# Replacements in a minibinder against leucyl/phenylalanyl-tRNA–protein transferase

A loop tryptophan stood out in the binding site of the target, bacterial leucyl/phenylalanyl-tRNA–protein transferase. The site also included hydrophobic helix faces and exposed strand edges. The binder was a 69-residue minibinder. All structures and binding outcomes described here were computed, not measured.

Target sequence: MGRSLRKTLKAGVYDIRWDTAFADVITACASTPRPGQDGTWITDEMLEAYVTLHELGFAHSVEAWAGGELKGGFYGVSLGAAFFGESMFAHAPDASKVAFTTAVERFQAWGFHFIDCQVETEHLARFGAEHWPRKRFLQALGRALQEPTRRGRWTEA

Starting binder sequence: MKKVVKVLAKLDDEIYKKYKEAKNKGKKSKILLHKYRTLSIFKYAISGDKEKLDEFLESFSEDDDYLVI

Structure prediction before any mutation:
């Protein structure tokens, strides 16, 4: 964990909420420019489908709020004891990092077996992410899928 | 569960189309491929089709690696 992020966490700058603004999170992820990424990959139909998955309890958002405004976050999908991160955005310093750090601690406390980061970024790798070969990943996936899915809204996290 | 599988199938198909479009323009997208694979895993697992899930997972390249916490 970097020094800047540790300082931000200690200051309590962001209020971390779960599943209160999924549509806003995925919309912001789609519309926030990022180096080397095209933010236009998601169609309205895809966005609607992700929102439906959220309503059905399989997709979730982790949100960083400050001053009553959404400043960053990420969303992903969950099945069994595994979480798969889909995309993230930040409109203020460290907002997505604080949301992600908080989420990792909560996933571990909930007994998730692993978090698939999908897209390597410099600071996601620095959170203790490892590169797993195919065999290890598939074995872990097989075990995680034997566990019940934590469906529903995670607002009481 | 049939509603969840239908939503996943629709989303899965749309992402794969985007992946194919990028690939046809000479731009391979690991992000889109990984999203497609994730949703296909969900689709097969939720539908209870263990045979299709196993076949799908076996199709992954031995050279693939996964960034995991």
């Amino acid at each position: 964990m970097g020094r800047s992020l540790r300082k931000t966490l200690k200051a309590g700058v962001y209020d971390i909420r779960w599943d209160t603004a999924f549509a806003d999170v995925i919309t912001a992820c789609a519309s926030t420019p990022r180096p080397g990424q095209d933010g236009t990959w998601i169609t309205d139909e895809m966005l609607e489908a992700y929102v439906t998955l959220h309503e059905l309890g399989f997709a979730h958002s982790v949100e960083a709020w400050a001053g009553g405004e959404l400043k960053g976050g990420f969303y992903g999908v969950s099945l069994g004891a595994a979480f798969f991160g889909e995309s993230m955005f930040a409109h203020a310093p460290d907002a997505s990092k604080v949301a992600f750090t908080t989420a990792v601690e909560r996933f571990q406390a909930w007994g998730f077996h692993f978090i698939d980061c999908q897209v390597e970024t410099e600071h996601l790798a620095r959170f203790g992410a490892e590169h797993w070969p195919r065999k290890r990943f598939l074995q872990a996936l097989g075990r995680a899928l034997q566990e019940p899915t934590r469906r529903g809204r995670w607002t009481e996290a | 569960m049939k509603k969840v599988v239908k939503v996943l199938a629709k989303l899965d198909d749309e992402i794969y189309k985007k992946y194919k479009e990028a690939k046809n323009k000479g731009k391979k997208s690991k992000i889109l491929l990984h999203k497609y694979r994730t949703l296909s895993i969900f689709k097969y697992a939720i539908s209870g089709d263990k045979e299709k899930l196993d076949e799908f997972l076996e199709s992954f390249s031995e050279d693939d690696d996964y960034l995991v916490i």

Binder helix 1 lay along target Met46 to Phe58, and helix 2 ran from target Trp41 toward Phe84 and Leu79. Helix 3 approached target Arg134, and a terminal strand made backbone hydrogen bonds to the target. Below, replacements and numbered positions refer to the binder; residues with three-letter names are the target's unless marked otherwise.

## Trial 1: L32F, T38I, F42M

Introduced into the starting design, L32F, T38I and F42M produced a gain in predicted binding. Position 32 kept its contact with target Trp41, now through an aromatic ring. Isoleucine at 38 replaced a polar side chain against Phe84, plausibly a better match. Methionine at 42 retained Val77 and Leu79, gave up Ser78 and Phe84, and reached Phe58. The contributions could not be separated, and all three entered the current lead.

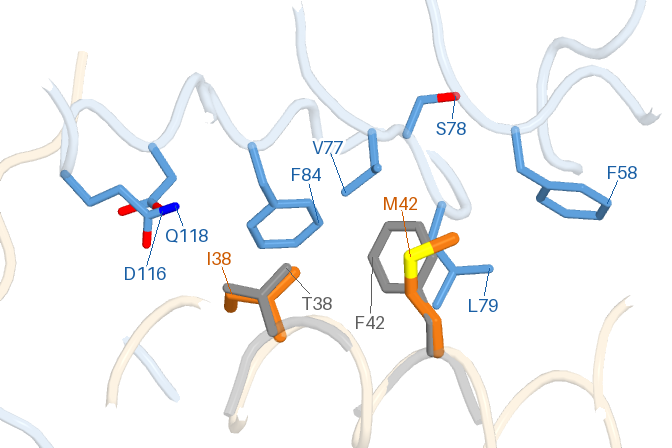
F42M and T38I near target Phe58, Val77, Leu79 and Phe84, with old side chains gray, new ones orange and target residues blue. Throughout, dashed lines are the polar contacts of just the one model drawn; the discussion ignores those that don't recur across predictions.

## Trial 2: K3E, K27M, K35N, L67Q

K3E, K27M, K35N and L67Q were together neutral for predicted binding and were not kept. Asparagine at 35 lost the salt bridge and hydrogen bond to target Glu86. Glutamine at 67 preserved backbone pairing with Cys117 and added hydrogen bonds along Cys117 to Val119, perhaps compensating. Position 3 still touched Leu56, and methionine at 27 reached Asp38.

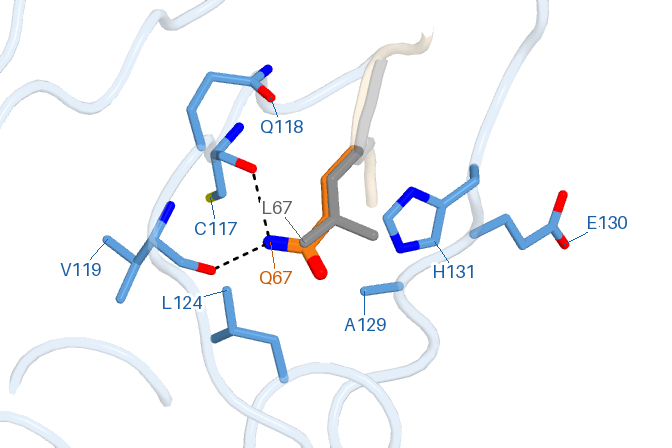
L67Q with target Cys117, Gln118, Val119 and His131.

## Trial 3: L11M, I46R, L57F

For the L11M, I46R and L57F variant, the predicted verdict was a greatly impaired binder, and it was discarded. Arginine at 46 abandoned target Phe58 and Leu79, a greasy patch probably unsuited to a charge. Phenylalanine at 57 kept Leu138 but lost Leu141. Methionine at 11 retained the old contacts and added Leu53, showing that extra contact need not accompany a better prediction.

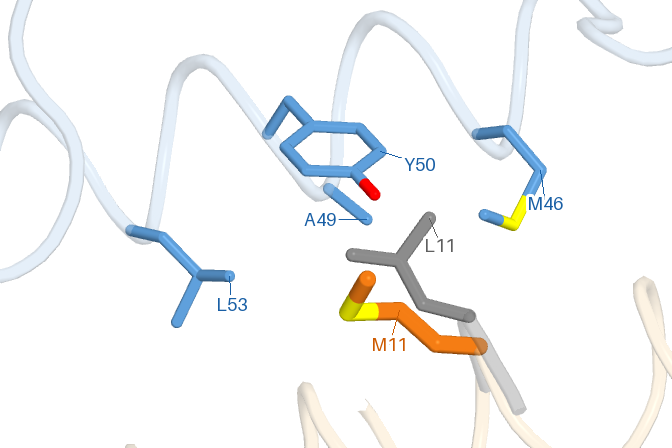
L11M with target Met46, Ala49, Tyr50 and Leu53.

## Trial 4: L11I, L53Q, F60L

With L11I, L53Q and F60L applied, binding was expected to weaken sharply, so the current lead stood. Isoleucine at 11 lost target Met46, while leucine at 60 kept Leu138 and added Phe137. Position 53 only grazed Leu145 before and after. These modest shifts did not explain so large a loss; glutamine might have disturbed the binder's own packing.

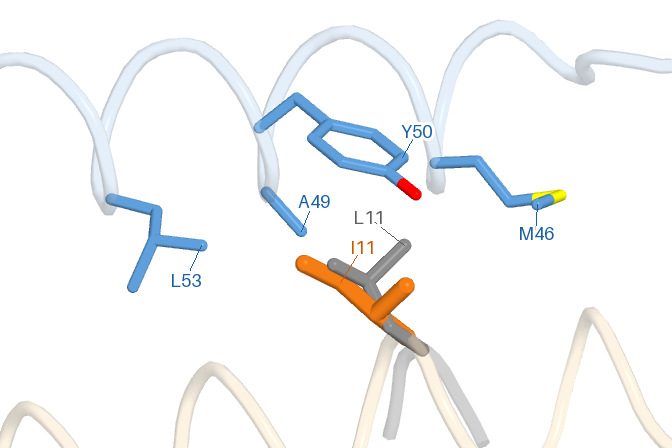
L11I with target Met46, Ala49, Tyr50 and Leu53.

## Trial 5: K18F, K27Q, I38M, F60M

Introduced into the current lead, K18F, K27Q, I38M and F60M lowered predicted binding and were dropped. Phenylalanine at 18 rested against target Trp41, Thr43 and Met46 but could not make the lysine's hydrogen bond to the Trp41 backbone, one possible cost. Methionine at 38 added Phe137, methionine at 60 preserved the existing contacts, and position 27 remained off the interface.

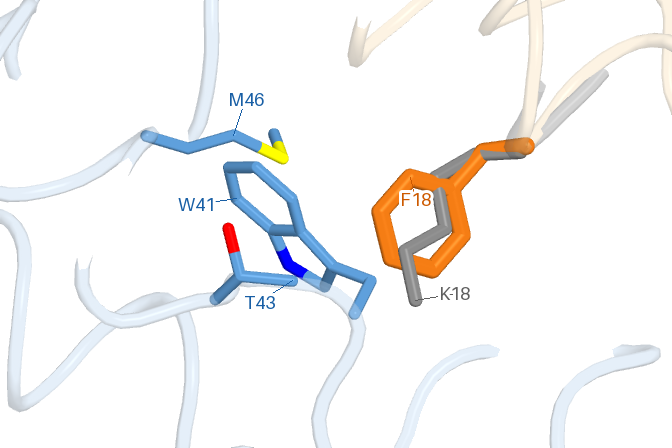
K18F with target Trp41, Thr43 and Met46.

## Trial 6: I15K, L57A, D65E, Y66R

I15K, L57A, D65E and Y66R amounted to a major downgrade in predicted binding and were set aside. Lysine at 15 and arginine at 66 formed salt bridges with target Glu86 and Asp116, respectively. However, position 66 stopped packing against Arg134, alanine at 57 largely withdrew from Leu138 and Leu141, and glutamate at 65 lost the His131 hydrogen bond. The new charge pairs apparently could not repay the lost packing.

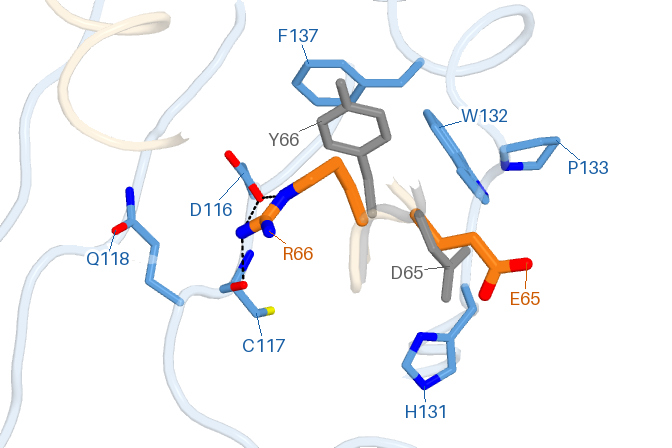
Y66R and D65E with target Asp116, His131, Trp132 and Phe137.

## Trial 7: S61T, E62D, V68P

The S61T, E62D and V68P variant was predicted to be an impaired binder and was not retained. The shorter aspartate at 62 lost the salt bridge to target Arg134, and backbone bonds from positions 57 and 58 to that arginine also disappeared. Position 61 remained marginal. Proline at 68 kept the valine's contacts, although its constrained backbone might have suited the strand poorly.

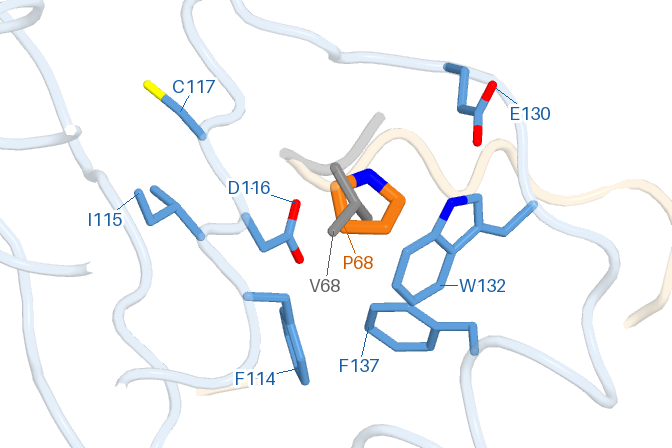
V68P with target Phe114, Glu130, Trp132 and Phe137.

## Trial 8: K18E, A45S, Y66E

When K18E, A45S and Y66E were applied, modelled binding weakened greatly, and the current lead was unchanged. Glutamate at 66 lost both backbone pairing with target Trp132 and packing against Arg134 and Phe137. Binder backbone bonds to Arg134 vanished too, suggesting that the tyrosine had helped seat this region. Glutamate at 18 forfeited the Trp41 hydrogen bond, while position 45 stayed peripheral.

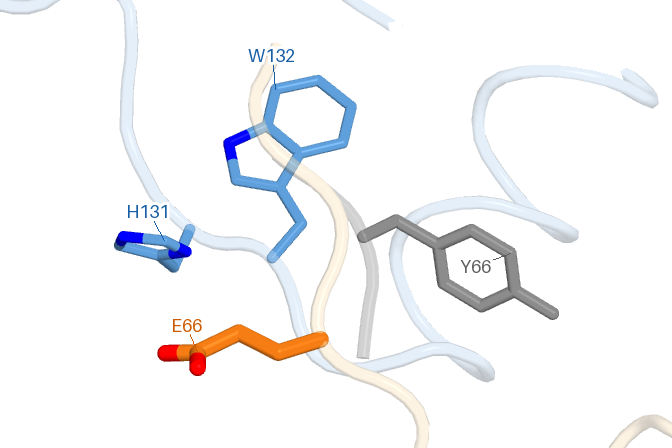
Y66E near target His131 and Trp132, with the old binder laid onto the new pose.

## Trial 9: E14L, K35R, L57I, E62P

In the current lead, E14L, K35R, L57I and E62P produced no net change in predicted binding and were not adopted. Arginine at 35 preserved the bonds to target Glu86 and added packing against Trp41. Leucine at 14 removed a negative charge near Glu45. Isoleucine at 57 lost Leu141, and proline at 62 lost the Arg134 salt bridge, so neither contact appeared indispensable.

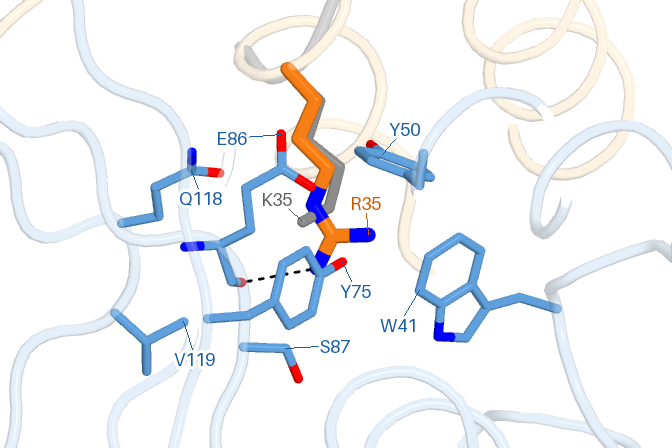
K35R with target Trp41, Tyr50 and Glu86.

## Trial 10: K35V, L57F, Y66A

K35V, L57F and Y66A constituted a severe downgrade in predicted binding and were discarded. Alanine at 66 kept backbone pairing with target Trp132 and touched Phe137, but no longer packed against Arg134. Phenylalanine at 57 lost its backbone bond to Arg134, and valine at 35 lost the bonds to Glu86. Since trial 2 had tolerated losing those Glu86 bonds, disruption around Arg134 seemed the likelier cause.

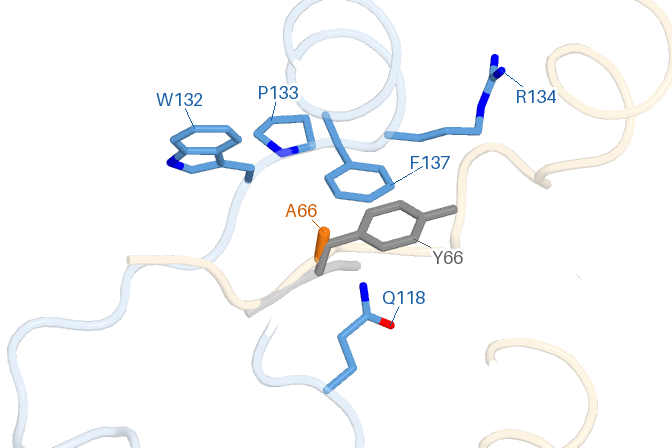
Y66A with target Trp132, Arg134 and Phe137.

## Trial 11: K28L, L39K, I46V, D65T

For K28L, L39K, I46V and D65T, the computed verdict was an equivalent binder, leaving the current lead in place. Lysine at 39 gained a salt bridge to target Glu86. Valine at 46 drew back from Phe58 and Leu79, and threonine at 65 gave up the His131 hydrogen bond. Position 28 barely reached the target either way. Gains and losses might have cancelled, or each might have been small.

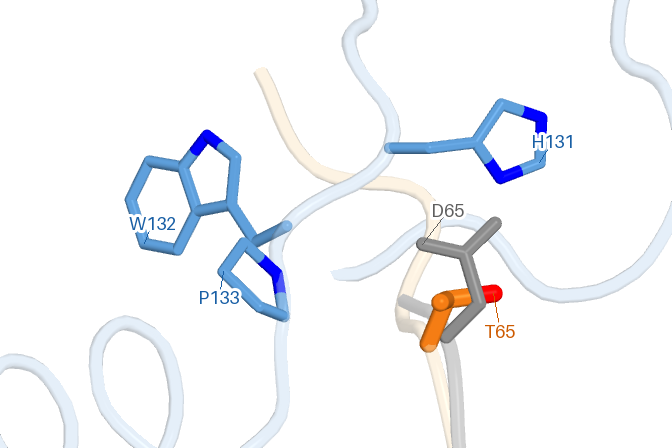
D65T with target His131, Trp132 and Pro133.

## Trial 12: V7T, I15Y, D65T, V68I

With V7T, I15Y, D65T and V68I applied, binding was expected to strengthen, and all four joined the current lead. Isoleucine at 15 had touched only target Met46; tyrosine also reached Trp41 and Tyr50 and hydrogen-bonded to the latter. Isoleucine at 68 added Asp116 to the valine's contacts. Threonine at 7 kept Ala49, Thr52 and Leu53, while threonine at 65 again loosened from His131. Fuller packing at 15 and 68 was a plausible explanation, though neither was tested alone.

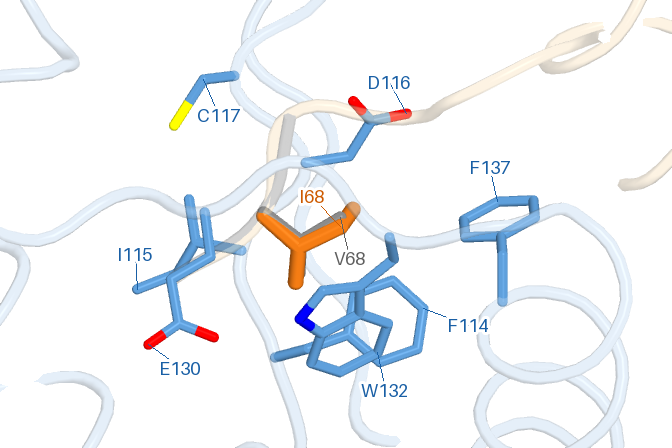
V68I with target Phe114, Asp116, Trp132 and Phe137.

## Trial 13: K3Y, I31R, I41F, M42V

Introduced into the current lead, K3Y, I31R, I41F and M42V caused a large loss in predicted binding and were dropped. Valine at 42 lost target Phe58 and Leu79 while gaining Leu53, and phenylalanine at 41 spread onto Leu79, Phe84 and Leu145. Position 3 traded Leu56 for a hydrogen bond to Glu48, and position 31 traded Val119 for Trp41. Contacts along helix 1 shifted, suggesting that the redistributed bulk had unseated it.

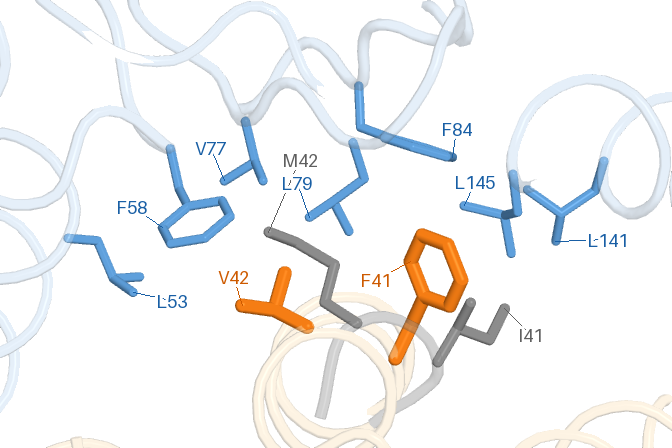
M42V and I41F with target Leu53, Phe58, Val77, Leu79 and Phe84.

## Trial 14: L8M, E14L, K28M

L8M, E14L and K28M were neutral for predicted binding and were not carried forward. Each added a contact: position 8 with target Phe58, position 14 with Glu45 and position 28 with Trp41. Meanwhile, position 42 lost Phe58 and position 57 lost Leu141, so packing was perhaps more redistributed than improved.

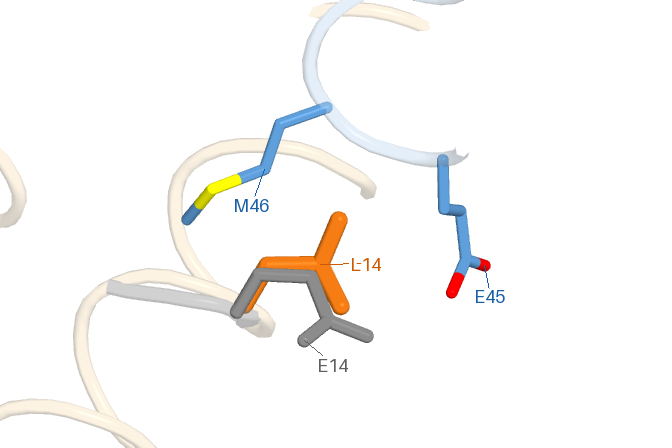
E14L with target Glu45 and Met46.

## Trial 15: L11F, I38R, S61D

The predicted verdict on L11F, I38R and S61D was a much poorer binder, and the current lead stood. Arginine at 38 formed a salt bridge with target Asp116, but binder His34 lost its hydrogen bond to that residue. Placing a charge against Phe84 was probably also costly. Phenylalanine at 11 touched the same residues as leucine, and position 61 still only brushed Arg134.

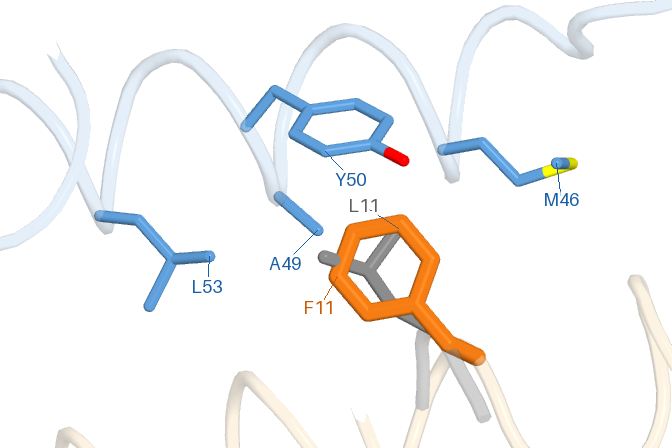
L11F with target Met46, Ala49, Tyr50 and Leu53.

## Trial 16: Y15N, K28E, F60M, I69F

Applying Y15N, K28E, F60M and I69F was expected to weaken binding greatly, and none was kept. Asparagine at 15 surrendered nearly all the tyrosine's contacts. Phenylalanine at 69 stayed against target Phe100 and Val104 but exchanged Cys117 for Phe127 and Gly128, possibly crowding the pocket. Methionine at 60 moved from Leu138 to Phe137, and position 28 lost its faint contact.

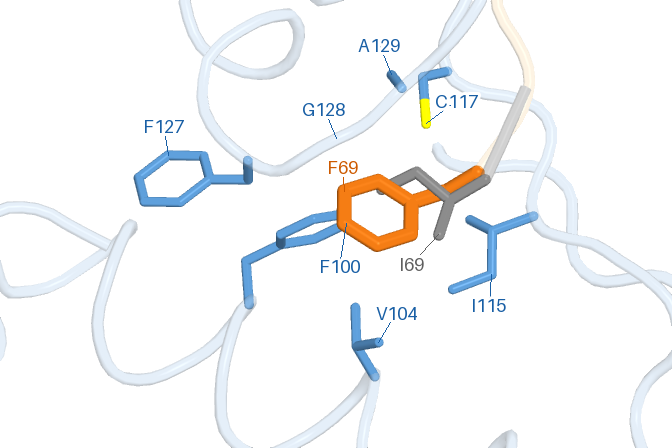
I69F with target Phe100, Val104, Ile115 and Phe127.

## Trial 17: L11I, Y15N, T65L

In the current lead, L11I, Y15N and T65L reduced predicted binding and were set aside. Asparagine at 15 hydrogen-bonded to target Tyr50 but lacked the ring's packing, suggesting that this bond alone was insufficient. Isoleucine at 11 again lost Met46, and binder Lys35 released Glu86. Leucine at 65 gained packing against His131.

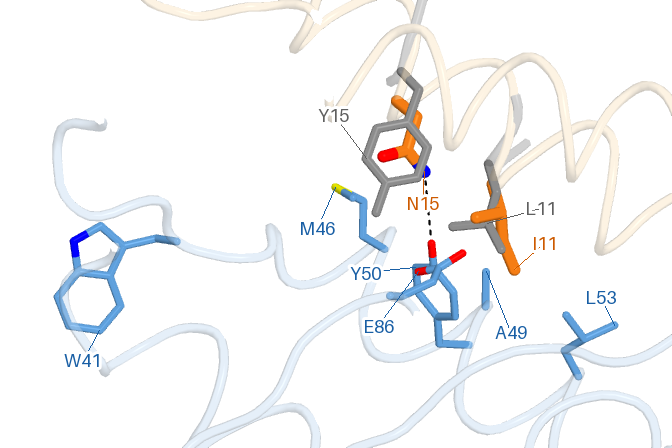
L11I and Y15N with target Trp41, Met46, Tyr50 and Glu86.

## Trial 18: V4L, L57K, I69Y

V4L, L57K and I69Y represented a downgrade in predicted binding and were not adopted. Lysine at 57 brought a charge beside target Leu138 and lost Leu141 and the Arg134 backbone bond. Tyrosine at 69 hydrogen-bonded to the Phe127 backbone but, like phenylalanine, lost Cys117, again hinting at excess bulk. Leucine at 4 kept Leu56 and Phe58.

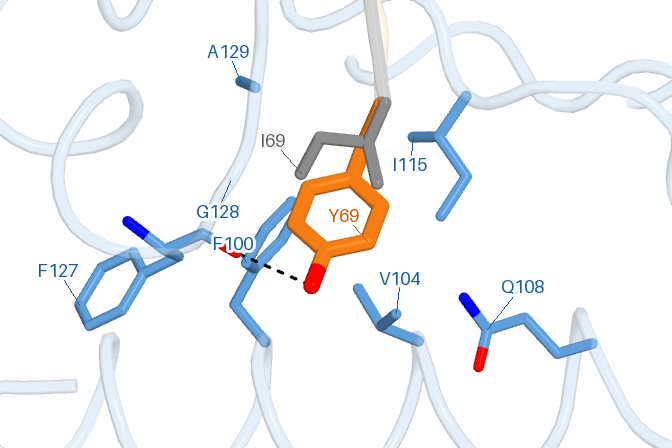
I69Y with target Phe100, Val104, Ile115 and Phe127.

## Final design and preferences of the target

The best design came from trial 12 and carried V7T, I15Y, L32F, T38I, F42M, D65T and V68I. Its interface was modelled with confidence, and it was predicted to bind better than the starting design.

Final binder sequence: MKKVVKTLAKLDDEYYKKYKEAKNKGKKSKIFLHKYRILSIMKYAISGDKEKLDEFLESFSEDDTYLII

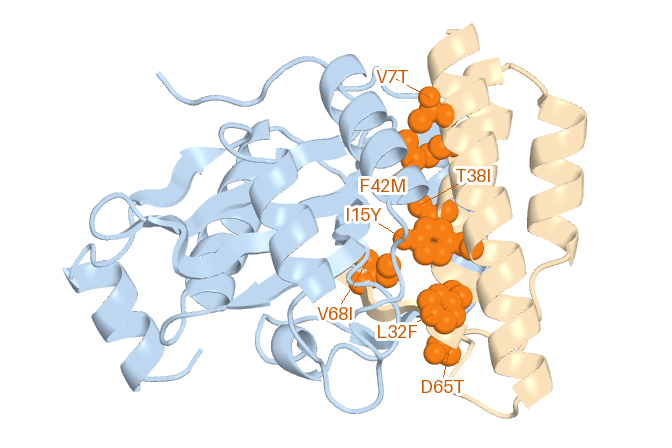
The final complex, with the target pale blue, the binder pale orange and side chains differing from the start as orange spheres.

Because replacements were always grouped, preferences at single positions remained inferences. On helix 1, the predictions favored leucine at 11 and tyrosine at 15 against target Met46 and Tyr50, with lysine at 18 bonding to the Trp41 backbone. On helix 2, they favored phenylalanine at 32 against Trp41, isoleucine at 38 against Phe84, and methionine at 42 with an aliphatic residue at 46 against the Phe58–Leu79 patch.

Near target Arg134, the predictions favored leucine or isoleucine at 57, tyrosine at 66 and intact backbone hydrogen bonds. The terminal strand fared best with isoleucine at 68 against Trp132 and Phe137, and at 69 against Phe100 and Val104. Positions 14, 28 and 65 appeared more permissive.

The predictions disfavored designs that replaced leucine at 11 or tyrosine at 66, put rings at 57 or 69, or placed charges against hydrophobic surfaces at 38, 46 or 57, even where a new salt bridge formed.